The target is Immunity protein 50 from Actinopolymorpha, possibly just one domain of it. Its site is a stretch of beta strands with a short helical segment and loops around it, and the binder is a 75-residue helical miniprotein.

Target sequence: MDESAVLFEGCRPWTEPGASAYEPELLDGRMLHFHEMDLQRIEIEPEQRRLTLWLRWHPDWLPEEIRDSPVARIEPHGARVVDWQEEPVEDLPPGVGREVCGVDFYPPNLLHFQSFNVAFTARVRRVSLAVLPTER

Starting binder: PSEEQDKEFKRIAYKAIPVVHNHKMMSKEEVEKTLSELAKDVVEFKKLYANKPGGESEYMFILKKYKKGLELAAQ

Co-folded model of the target and the binder:
Amino acid sequence: MDESAVLFEGCRPWTEPGASAYEPELLDGRMLHFHEMDLQRIEIEPEQRRLTLWLRWHPDWLPEEIRDSPVARIEPHGARVVDWQEEPVEDLPPGVGREVCGVDFYPPNLLHFQSFNVAFTARVRRVSLAVLPTER
Amino acid sequence: PSEEQDKEFKRIAYKAIPVVHNHKMMSKEEVEKTLSELAKDVVEFKKLYANKPGGESEYMFILKKYKKGLELAAQ
């Protein structure tokens, strides 16, 4: 299966001119800012080729327009991790932890995610994005 | 991102984060000194890395922290 196009669900495609993966636009026009969020958890399901990234807005940054949905979920599908790096939180400077510092998409199909404690790059076929009132 | 870019990003980010999230643990003099250094770091990072893989995102992160730090310091 040599499809070159990645499908984006829940947001405007990150491949559009002017789009960015770290500040995506939801289908209803609301903007997210991943750099204002903390990574809560990564779920890895290798047999299903799926990752699930659970992010939460830092309370001091949470915009009023998305106040009821402070959780963002990024769900790469058809995912094959090609690079994975971890840094134990205790090895980071005090106060540095799970802040999201990178979400980038490199056409045709590379997703890069980075927090200070974990970073990965994966080839993906589909990326789903949702905002939610709570984590699972 | 190259190893060189990653090290430089983290060096800057590790100065920027405390100014925003731990500034109450810093003296006014320390905050002002750090913001002065960050002003130069942000400009140089943009020139070197903003057009490299991951660089725009990293630049926006440190720029946001720097701007918030300036805002907090002005209170």
């Amino acid at each position: 299966m040599d499809e070159s196009a990645v499908l984006f669900e829940g947001c405007r495609p990150w491949t559009e001119p002017g789009a960015s993966a770290y500040e995506p636009e939801l289908l209803d026009g609301r903007m997210l800012h991943f750099h204002e969020m903390d990574l809560q958890r990564i779920e890895i399901e290798p047999e299903q080729r799926r990752l699930t990234l659970w992010l939460r807005w830092h309370p001091d940054w949470l915009p009023e327009e998305i106040r009821d949905s402070p959780v963002a979920r990024i769900e790469p599908h058809g995912a094959r991790v090609v690079d994975w790096q971890e840094e134990p939180v205790e090895d980071l400077p005090p106060g540095v932890g799970r802040e999201v510092c990178g979400v980038d998409f490199y056409p045709p199909n590379l997703l890069h995610f980075q927090s200070f404690n974990v970073a990965f790059t994966a080839r993906v076929r589909r990326v789903s994005l949702a905002v939610l009132p709570t984590e699972r | 991102p190259s190893e060189e870019q990653d090290k430089e990003f983290k060096r800057i980010a590790y100065k920027a984060i405390p100014v925003v999230h731990n500034h109450k643990m810093m003296s006014k003099e320390e905050v002002e000194k750090t913001l002065s250094e960050l002003a130069k770091d942000v400009v140089e990072f943009k020139k070197l890395y903003a057009n490299k893989p991951g660089g725009e995102s990293e630049y926006m992160f440190i720029l946001k922290k720097y701007k918030k730090g300036l805002e907090l310091a002005a209170q």

Initially, the binder's first helix lies against target Val96 and Phe116, while its third helix runs past target Tyr22, His35 and Trp61. All structures and binding outcomes here are computational estimates, and none has been measured. Edits always refer to the binder, and each design is compared with the running best.

## Design 1

Pro1Ile with Phe9Val is predicted to be damaging. Ile1 finds target His112, but where Phe9 rests on target Cys101 and Phe116, the smaller valine only grazes Gln114 and Phe116. Lost hydrophobic coverage is a plausible cause, though neither edit is tested alone.

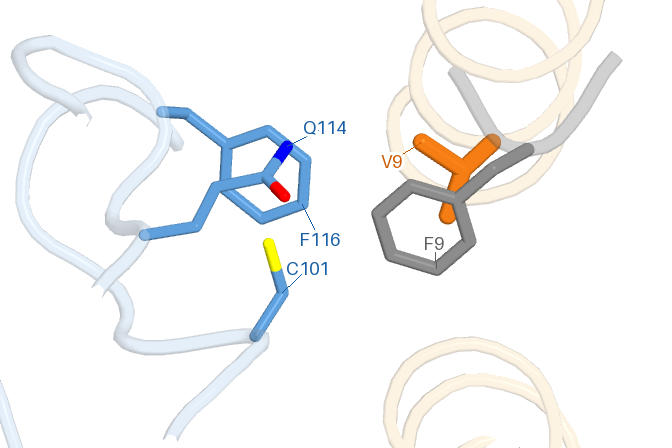
Phe9Val near target Cys101, Gln114 and Phe116, with the old side chain gray, the new one orange and the target blue. The close-ups each come from a single predicted structure, whose polar contacts are dashed; only those that persist from model to model count as bonds in the text.

## Design 2

Glu3Lys is predicted to be tolerated. Neither side chain makes lasting contact with the target, which probably explains why reversing the charge matters so little.

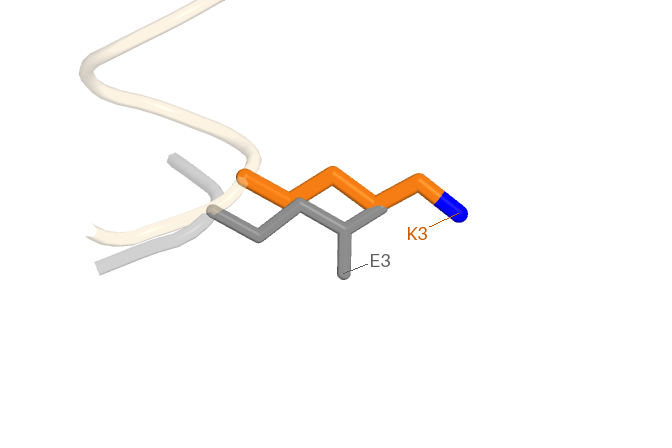
Glu3Lys, with no target residue near enough to draw.

## Design 3

Lys68Trp leaves predicted stability about the same. Both the lysine and the indole ring lie against target Trp61, so the extra bulk brings no new partner. The starting binder remains the running best.

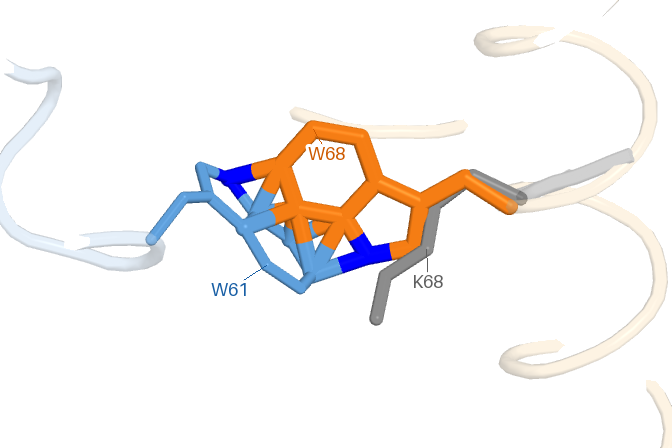
Lys68Trp beside target Trp61.

## Design 4

Together, Pro1Met and Phe61Tyr are predicted to stabilize the complex. Tyr61 keeps the phenylalanine's contacts with target His35, Cys101 and Phe116 and adds a hydrogen bond to Glu99, while Met1 merely brushes target His112 and Gln114. The hydroxyl is an appealing explanation, but the credit cannot be divided. Both edits carry forward.

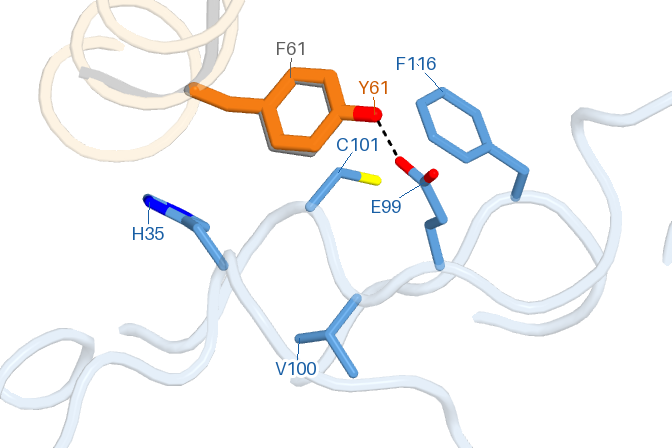
Phe61Tyr among target His35, Glu99, Cys101 and Phe116.

## Design 5

Tyr61Asn is predicted to be advantageous. Asparagine gives up the ring's packing, keeps a hydrogen bond to target Glu99, and both touches and hydrogen-bonds to target Tyr22. Its amide can donate and accept, which suits these partners.

Nearby bonds rearrange too. Binder His21 switches from target Glu99 to Asp60, and binder Ser57 trades a backbone bond with target His35 for a bond to Asp104, while binder Glu56 loses its bond to target Tyr22. The gain may reflect this whole network. This becomes the running best.

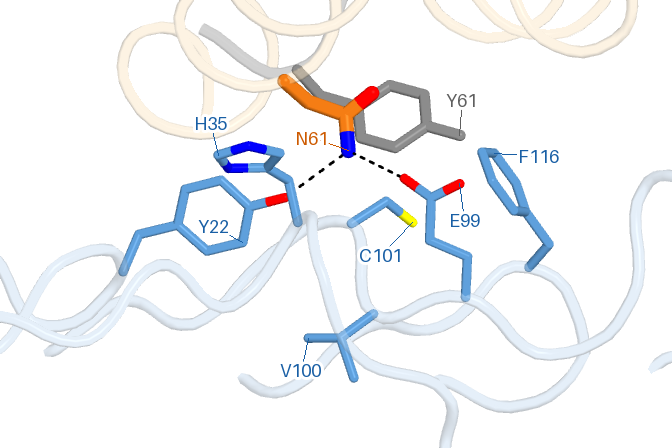
Tyr61Asn with target Tyr22, His35, Glu99 and Phe116.

## Design 6

Combining Ile17Lys, His21Glu and Asn61Leu is predicted to be severely damaging. No reliable binding arrangement emerges, so only the old contacts offer clues. The edits put a charge where Ile17 meets hydrophobic target Val96 and Phe116, place an acid near target Asp60, and remove Asn61's hydrogen-bonding amide. Any of these could contribute.

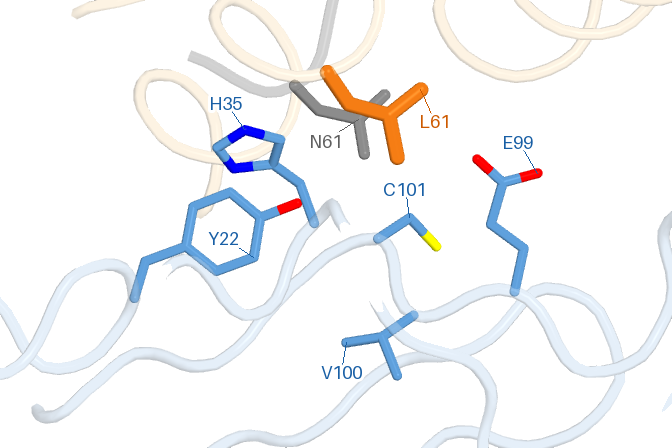
Asn61Leu near target Tyr22, His35 and Glu99.

## Design 7

Ile17Phe, Val20Ala and His21Phe are predicted to destabilize the complex greatly, and the binder's placement becomes uncertain. Phenylalanine cannot reproduce His21's hydrogen bond to target Asp60, alanine offers target Trp61 less surface than valine, and a ring at position 17 might crowd target Val96.

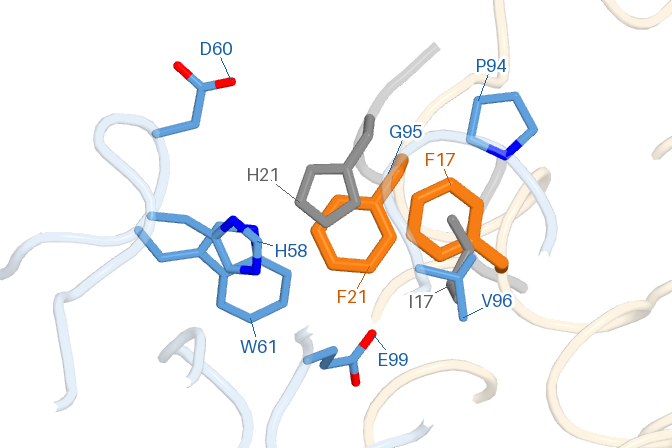
His21Phe and Ile17Phe near target His58, Asp60, Trp61 and Val96.

## Design 8

A large loss of stability is predicted for Asp6Asn with Asn61Tyr. Position 6 skims target Gln114 either way. Tyr61 bonds to target Glu99 and lies against Cys101 and Phe116 but leaves Tyr22, and binder His21 loses target His58 and Asp60. This undoes much of the network seen with Asn61, although Asp6Asn may share responsibility.

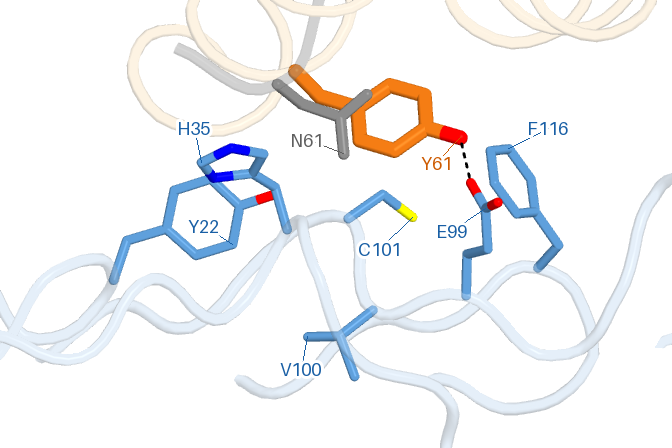
Asn61Tyr among target Tyr22, Glu99, Cys101 and Phe116.

## Design 9

Tyr14Val with Lys68Phe is predicted to be very damaging, with no dependable model of the complex. Tyr14 spans target Pro93, Val96 and Phe116, a patch that valine is probably too short to cover. The earlier tolerance of tryptophan at position 68 points suspicion toward position 14, without settling it.

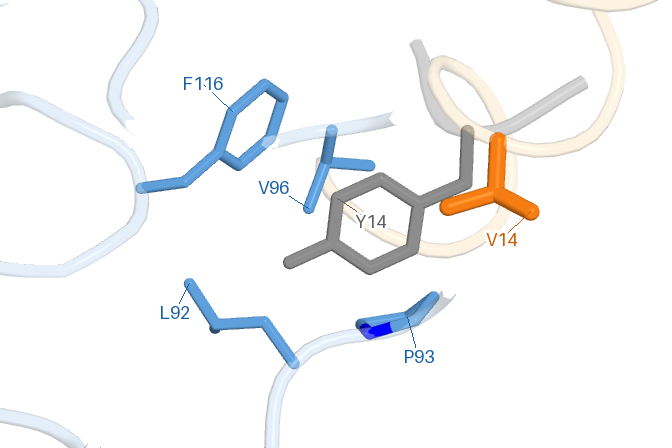
Tyr14Val near target Pro93, Val96 and Phe116.

## Design 10

Glu58Gln, Asn61Tyr and Lys65Tyr are predicted to be tolerated as a set. Position 58 stays marginal, near target Cys101 and Gln114. Tyr61 swaps asparagine's hydrogen bonds for packing on target His35, Glu99, Val100, Cys101 and Phe116. Tyr65 abandons the salt bridge to target Glu99 but lies against and hydrogen-bonds to target Trp61, which binder Val20 no longer touches.

Gains and losses may cancel, so a ring at binder position 61 is not always costly. Design 5 remains the running best.

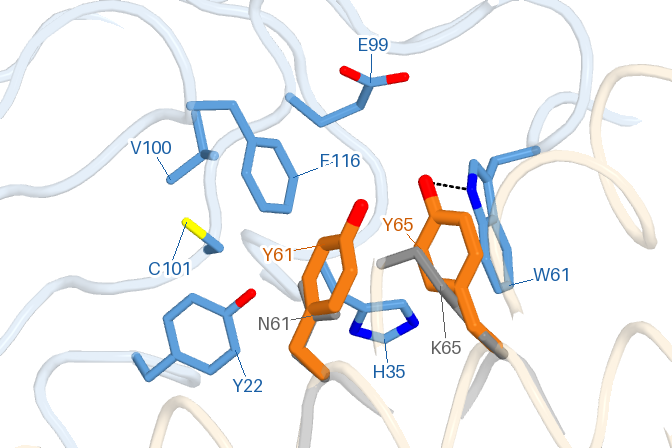
Asn61Tyr and Lys65Tyr with target His35, Trp61, Glu99 and Phe116.

## Design 11

The pair Glu58Gln and Asn61Phe is predicted to destabilize the complex. Gln58 remains peripheral, Phe61 covers the same target residues as the preceding tyrosine, and binder Val20 again leaves target Trp61. Asparagine's hydrogen bonds are lost, this time without a Tyr65 that might compensate.

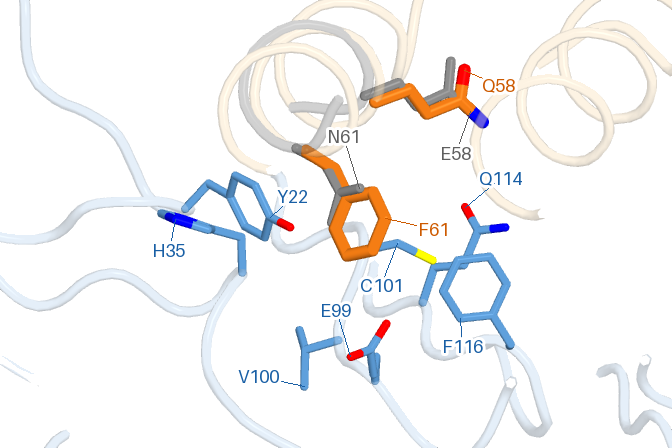
Asn61Phe and Glu58Gln near target His35, Cys101, Gln114 and Phe116.

## Design 12

Asp6Glu, His21Tyr and Lys68Ile together are predicted to be highly damaging, and no trustworthy complex forms in the model. Tyrosine may be too large for His21's place against target His58 and Asp60. However, the residues facing target Gln114 and Trp61 also change, so the cause stays open.

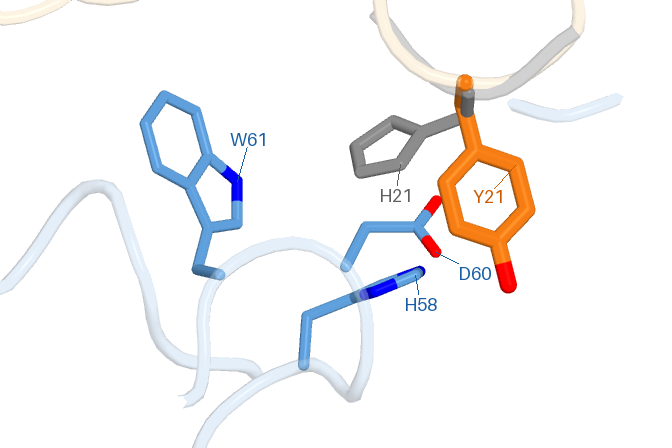
His21Tyr, laid onto the earlier design's pose, near target His58, Asp60 and Trp61.

## Design 13

With Pro53Glu and Ser57Lys, the complex is predicted to be much less stable, and its geometry is uncertain. Ser57 sits against target Tyr22 and hydrogen-bonds to Asp104 and the Val103 backbone. Lysine could complement the acid but may not fit this close approach. Replacing Pro53, which grazes target Tyr106, could also loosen the binder's loop.

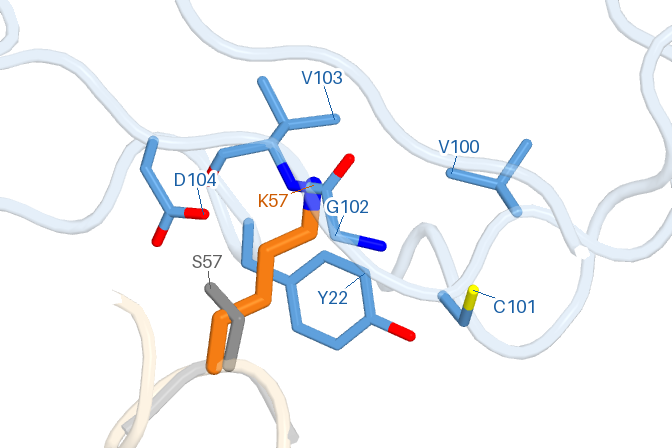
Ser57Lys, laid onto the earlier design's pose, near target Tyr22, Val103 and Asp104.

## Design 14

Tyr14Phe with Glu58Ile is predicted to destabilize the complex sharply. Phe14 keeps target Pro93 and Phe116 but loses Val96, and Ile58 is as peripheral as the glutamate. Binder Val20 loses target Trp61, and binder His21 loses target His58 and its bond to Asp60. A shift of the first helix may explain why modest local changes cost so much.

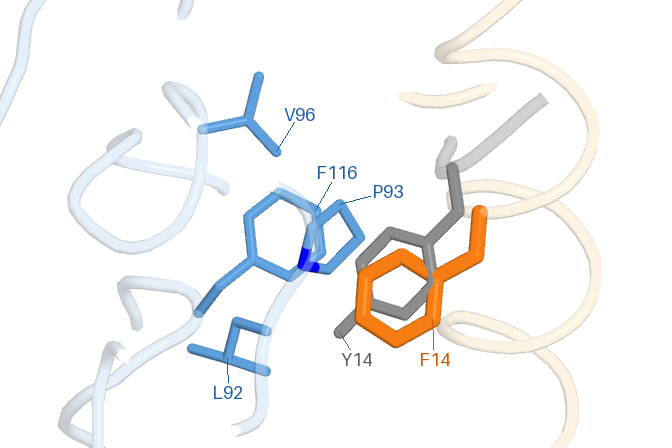
Tyr14Phe against target Pro93, Val96 and Phe116.

## Design 15

The prediction for Lys65His is essentially neutral. The salt bridge to target Glu99 becomes a hydrogen bond, and the ring adds packing on target His35 and Trp61. A full positive charge therefore seems dispensable if other contacts replace it. Design 5 is still the running best.

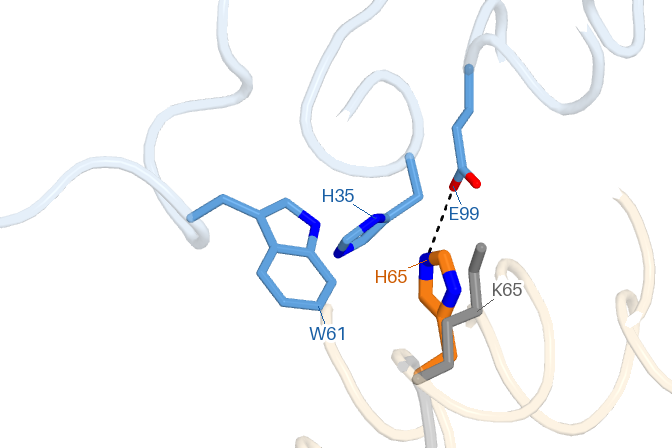
Lys65His among target His35, Trp61 and Glu99.

## Design 16

On its own, Asn61Ser is predicted to be strongly damaging. Serine only brushes target Tyr22, His35 and Cys101, and the hydrogen bonds to Tyr22 and Glu99 disappear. Binder Ser57 also loses the target Val103 backbone, and binder Met60 loses target Glu23. Serine apparently offers neither asparagine's reach nor a ring's packing.

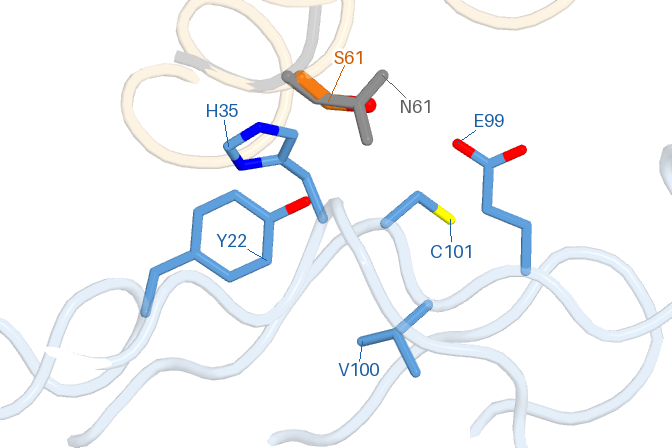
Asn61Ser near target Tyr22, His35 and Glu99.

## Design 17

Met25Lys, Glu58Gln and Met60Lys are jointly predicted to be advantageous. Position 25 has no lasting target contact, and position 58 remains marginal. Lys60 preserves methionine's packing on target Tyr22 and Glu23, adds a hydrogen bond to Ser20, and takes over the Glu23 salt bridge from binder Lys64. A long hydrocarbon stem with a charged tip suits this spot, making it the likeliest contributor, though it is not isolated. All three edits join the running best.

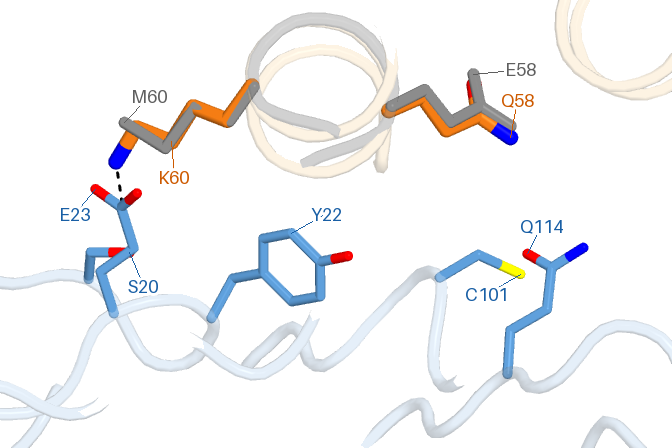
Met60Lys and Glu58Gln with target Ser20, Tyr22, Glu23, Cys101 and Gln114.

## Design 18

Gln58Glu with Asn61Phe is predicted to do major damage. Position 58 still hardly reaches the target, while Phe61 again replaces the bonds to target Tyr22 and Glu99 with packing around His35, Cys101 and Phe116. Binder His21 moves from target Asp60 back to Glu99, and binder Asp6 loses its bond to target Gln114. The added packing seems not to repay these losses.

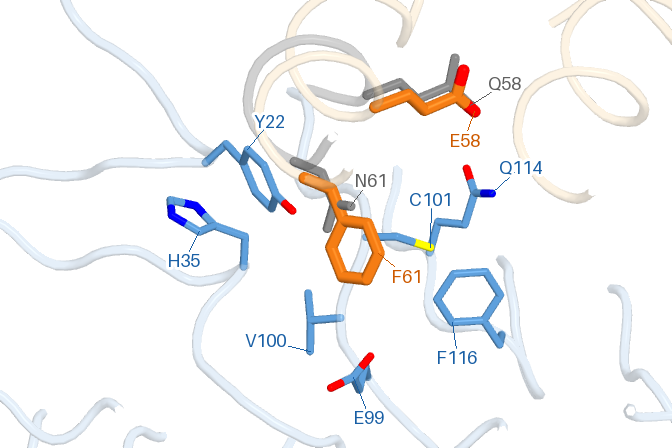
Asn61Phe and Gln58Glu near target Tyr22, Glu99, Gln114 and Phe116.

## Design 19

Val20Ile with Lys60Arg is predicted to destabilize the complex substantially. Arg60 retains lysine's contacts with target Ser20, Tyr22 and Glu23. Ile20, despite being larger, loses target Trp61, and binder His21 stops packing on target Asp60. That hints at a poorer fit of the first helix, but the contacts do not fully explain so large a loss.

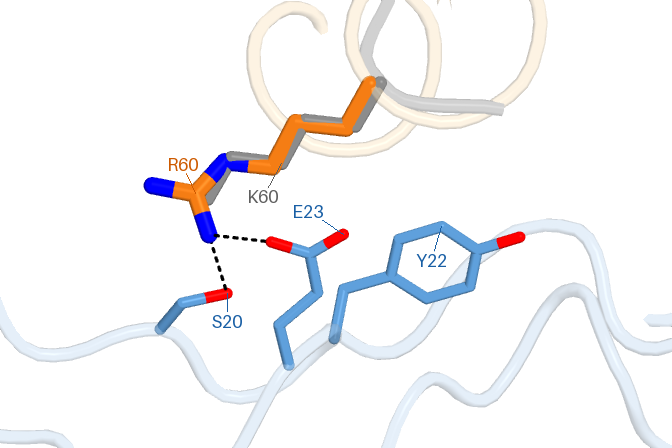
Lys60Arg beside target Ser20, Tyr22 and Glu23.

## What the target wants

Design 17 is the overall best, carrying Pro1Met, Met25Lys, Glu58Gln, Met60Lys and Phe61Asn relative to the start. It is predicted to form a far more stable complex, with a confidently modelled interface.

Final binder: MSEEQDKEFKRIAYKAIPVVHNHKKMSKEEVEKTLSELAKDVVEFKKLYANKPGGESQYKNILKKYKKGLELAAQ

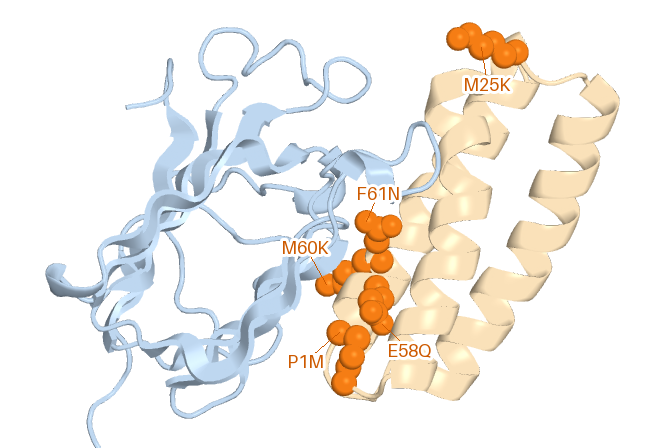
The final complex, with the target pale blue, the binder pale orange and side chains that differ from the start as orange spheres.

On the first helix, the predictions favor hydrophobic coverage of target Pro93, Val96, Cys101 and Phe116 by binder Phe9, Ala13, Tyr14 and Ile17. Further along, they favor binder Val20 against target Trp61 and binder His21 bonded to target Asp60. The evidence here comes from combined edits, so it supports the group more firmly than any one residue.

On the third helix, the predictions favor polar side chains of the right length: a small Ser57 for target Val103 and Asp104, a long, positive Lys60 for target Ser20, Tyr22 and Glu23, and Asn61 linking target Tyr22 and Glu99. Binder position 61 has the clearest support, since asparagine outperforms both tyrosine and serine in single edits. Binder positions 3, 65 and 68 accept the single substitutions tried.

The changes to avoid, by these predictions, are shrinking the first helix's aromatic residues, putting bulk at binder position 57, disturbing His21's contacts, and giving up Asn61's hydrogen bonds without compensation.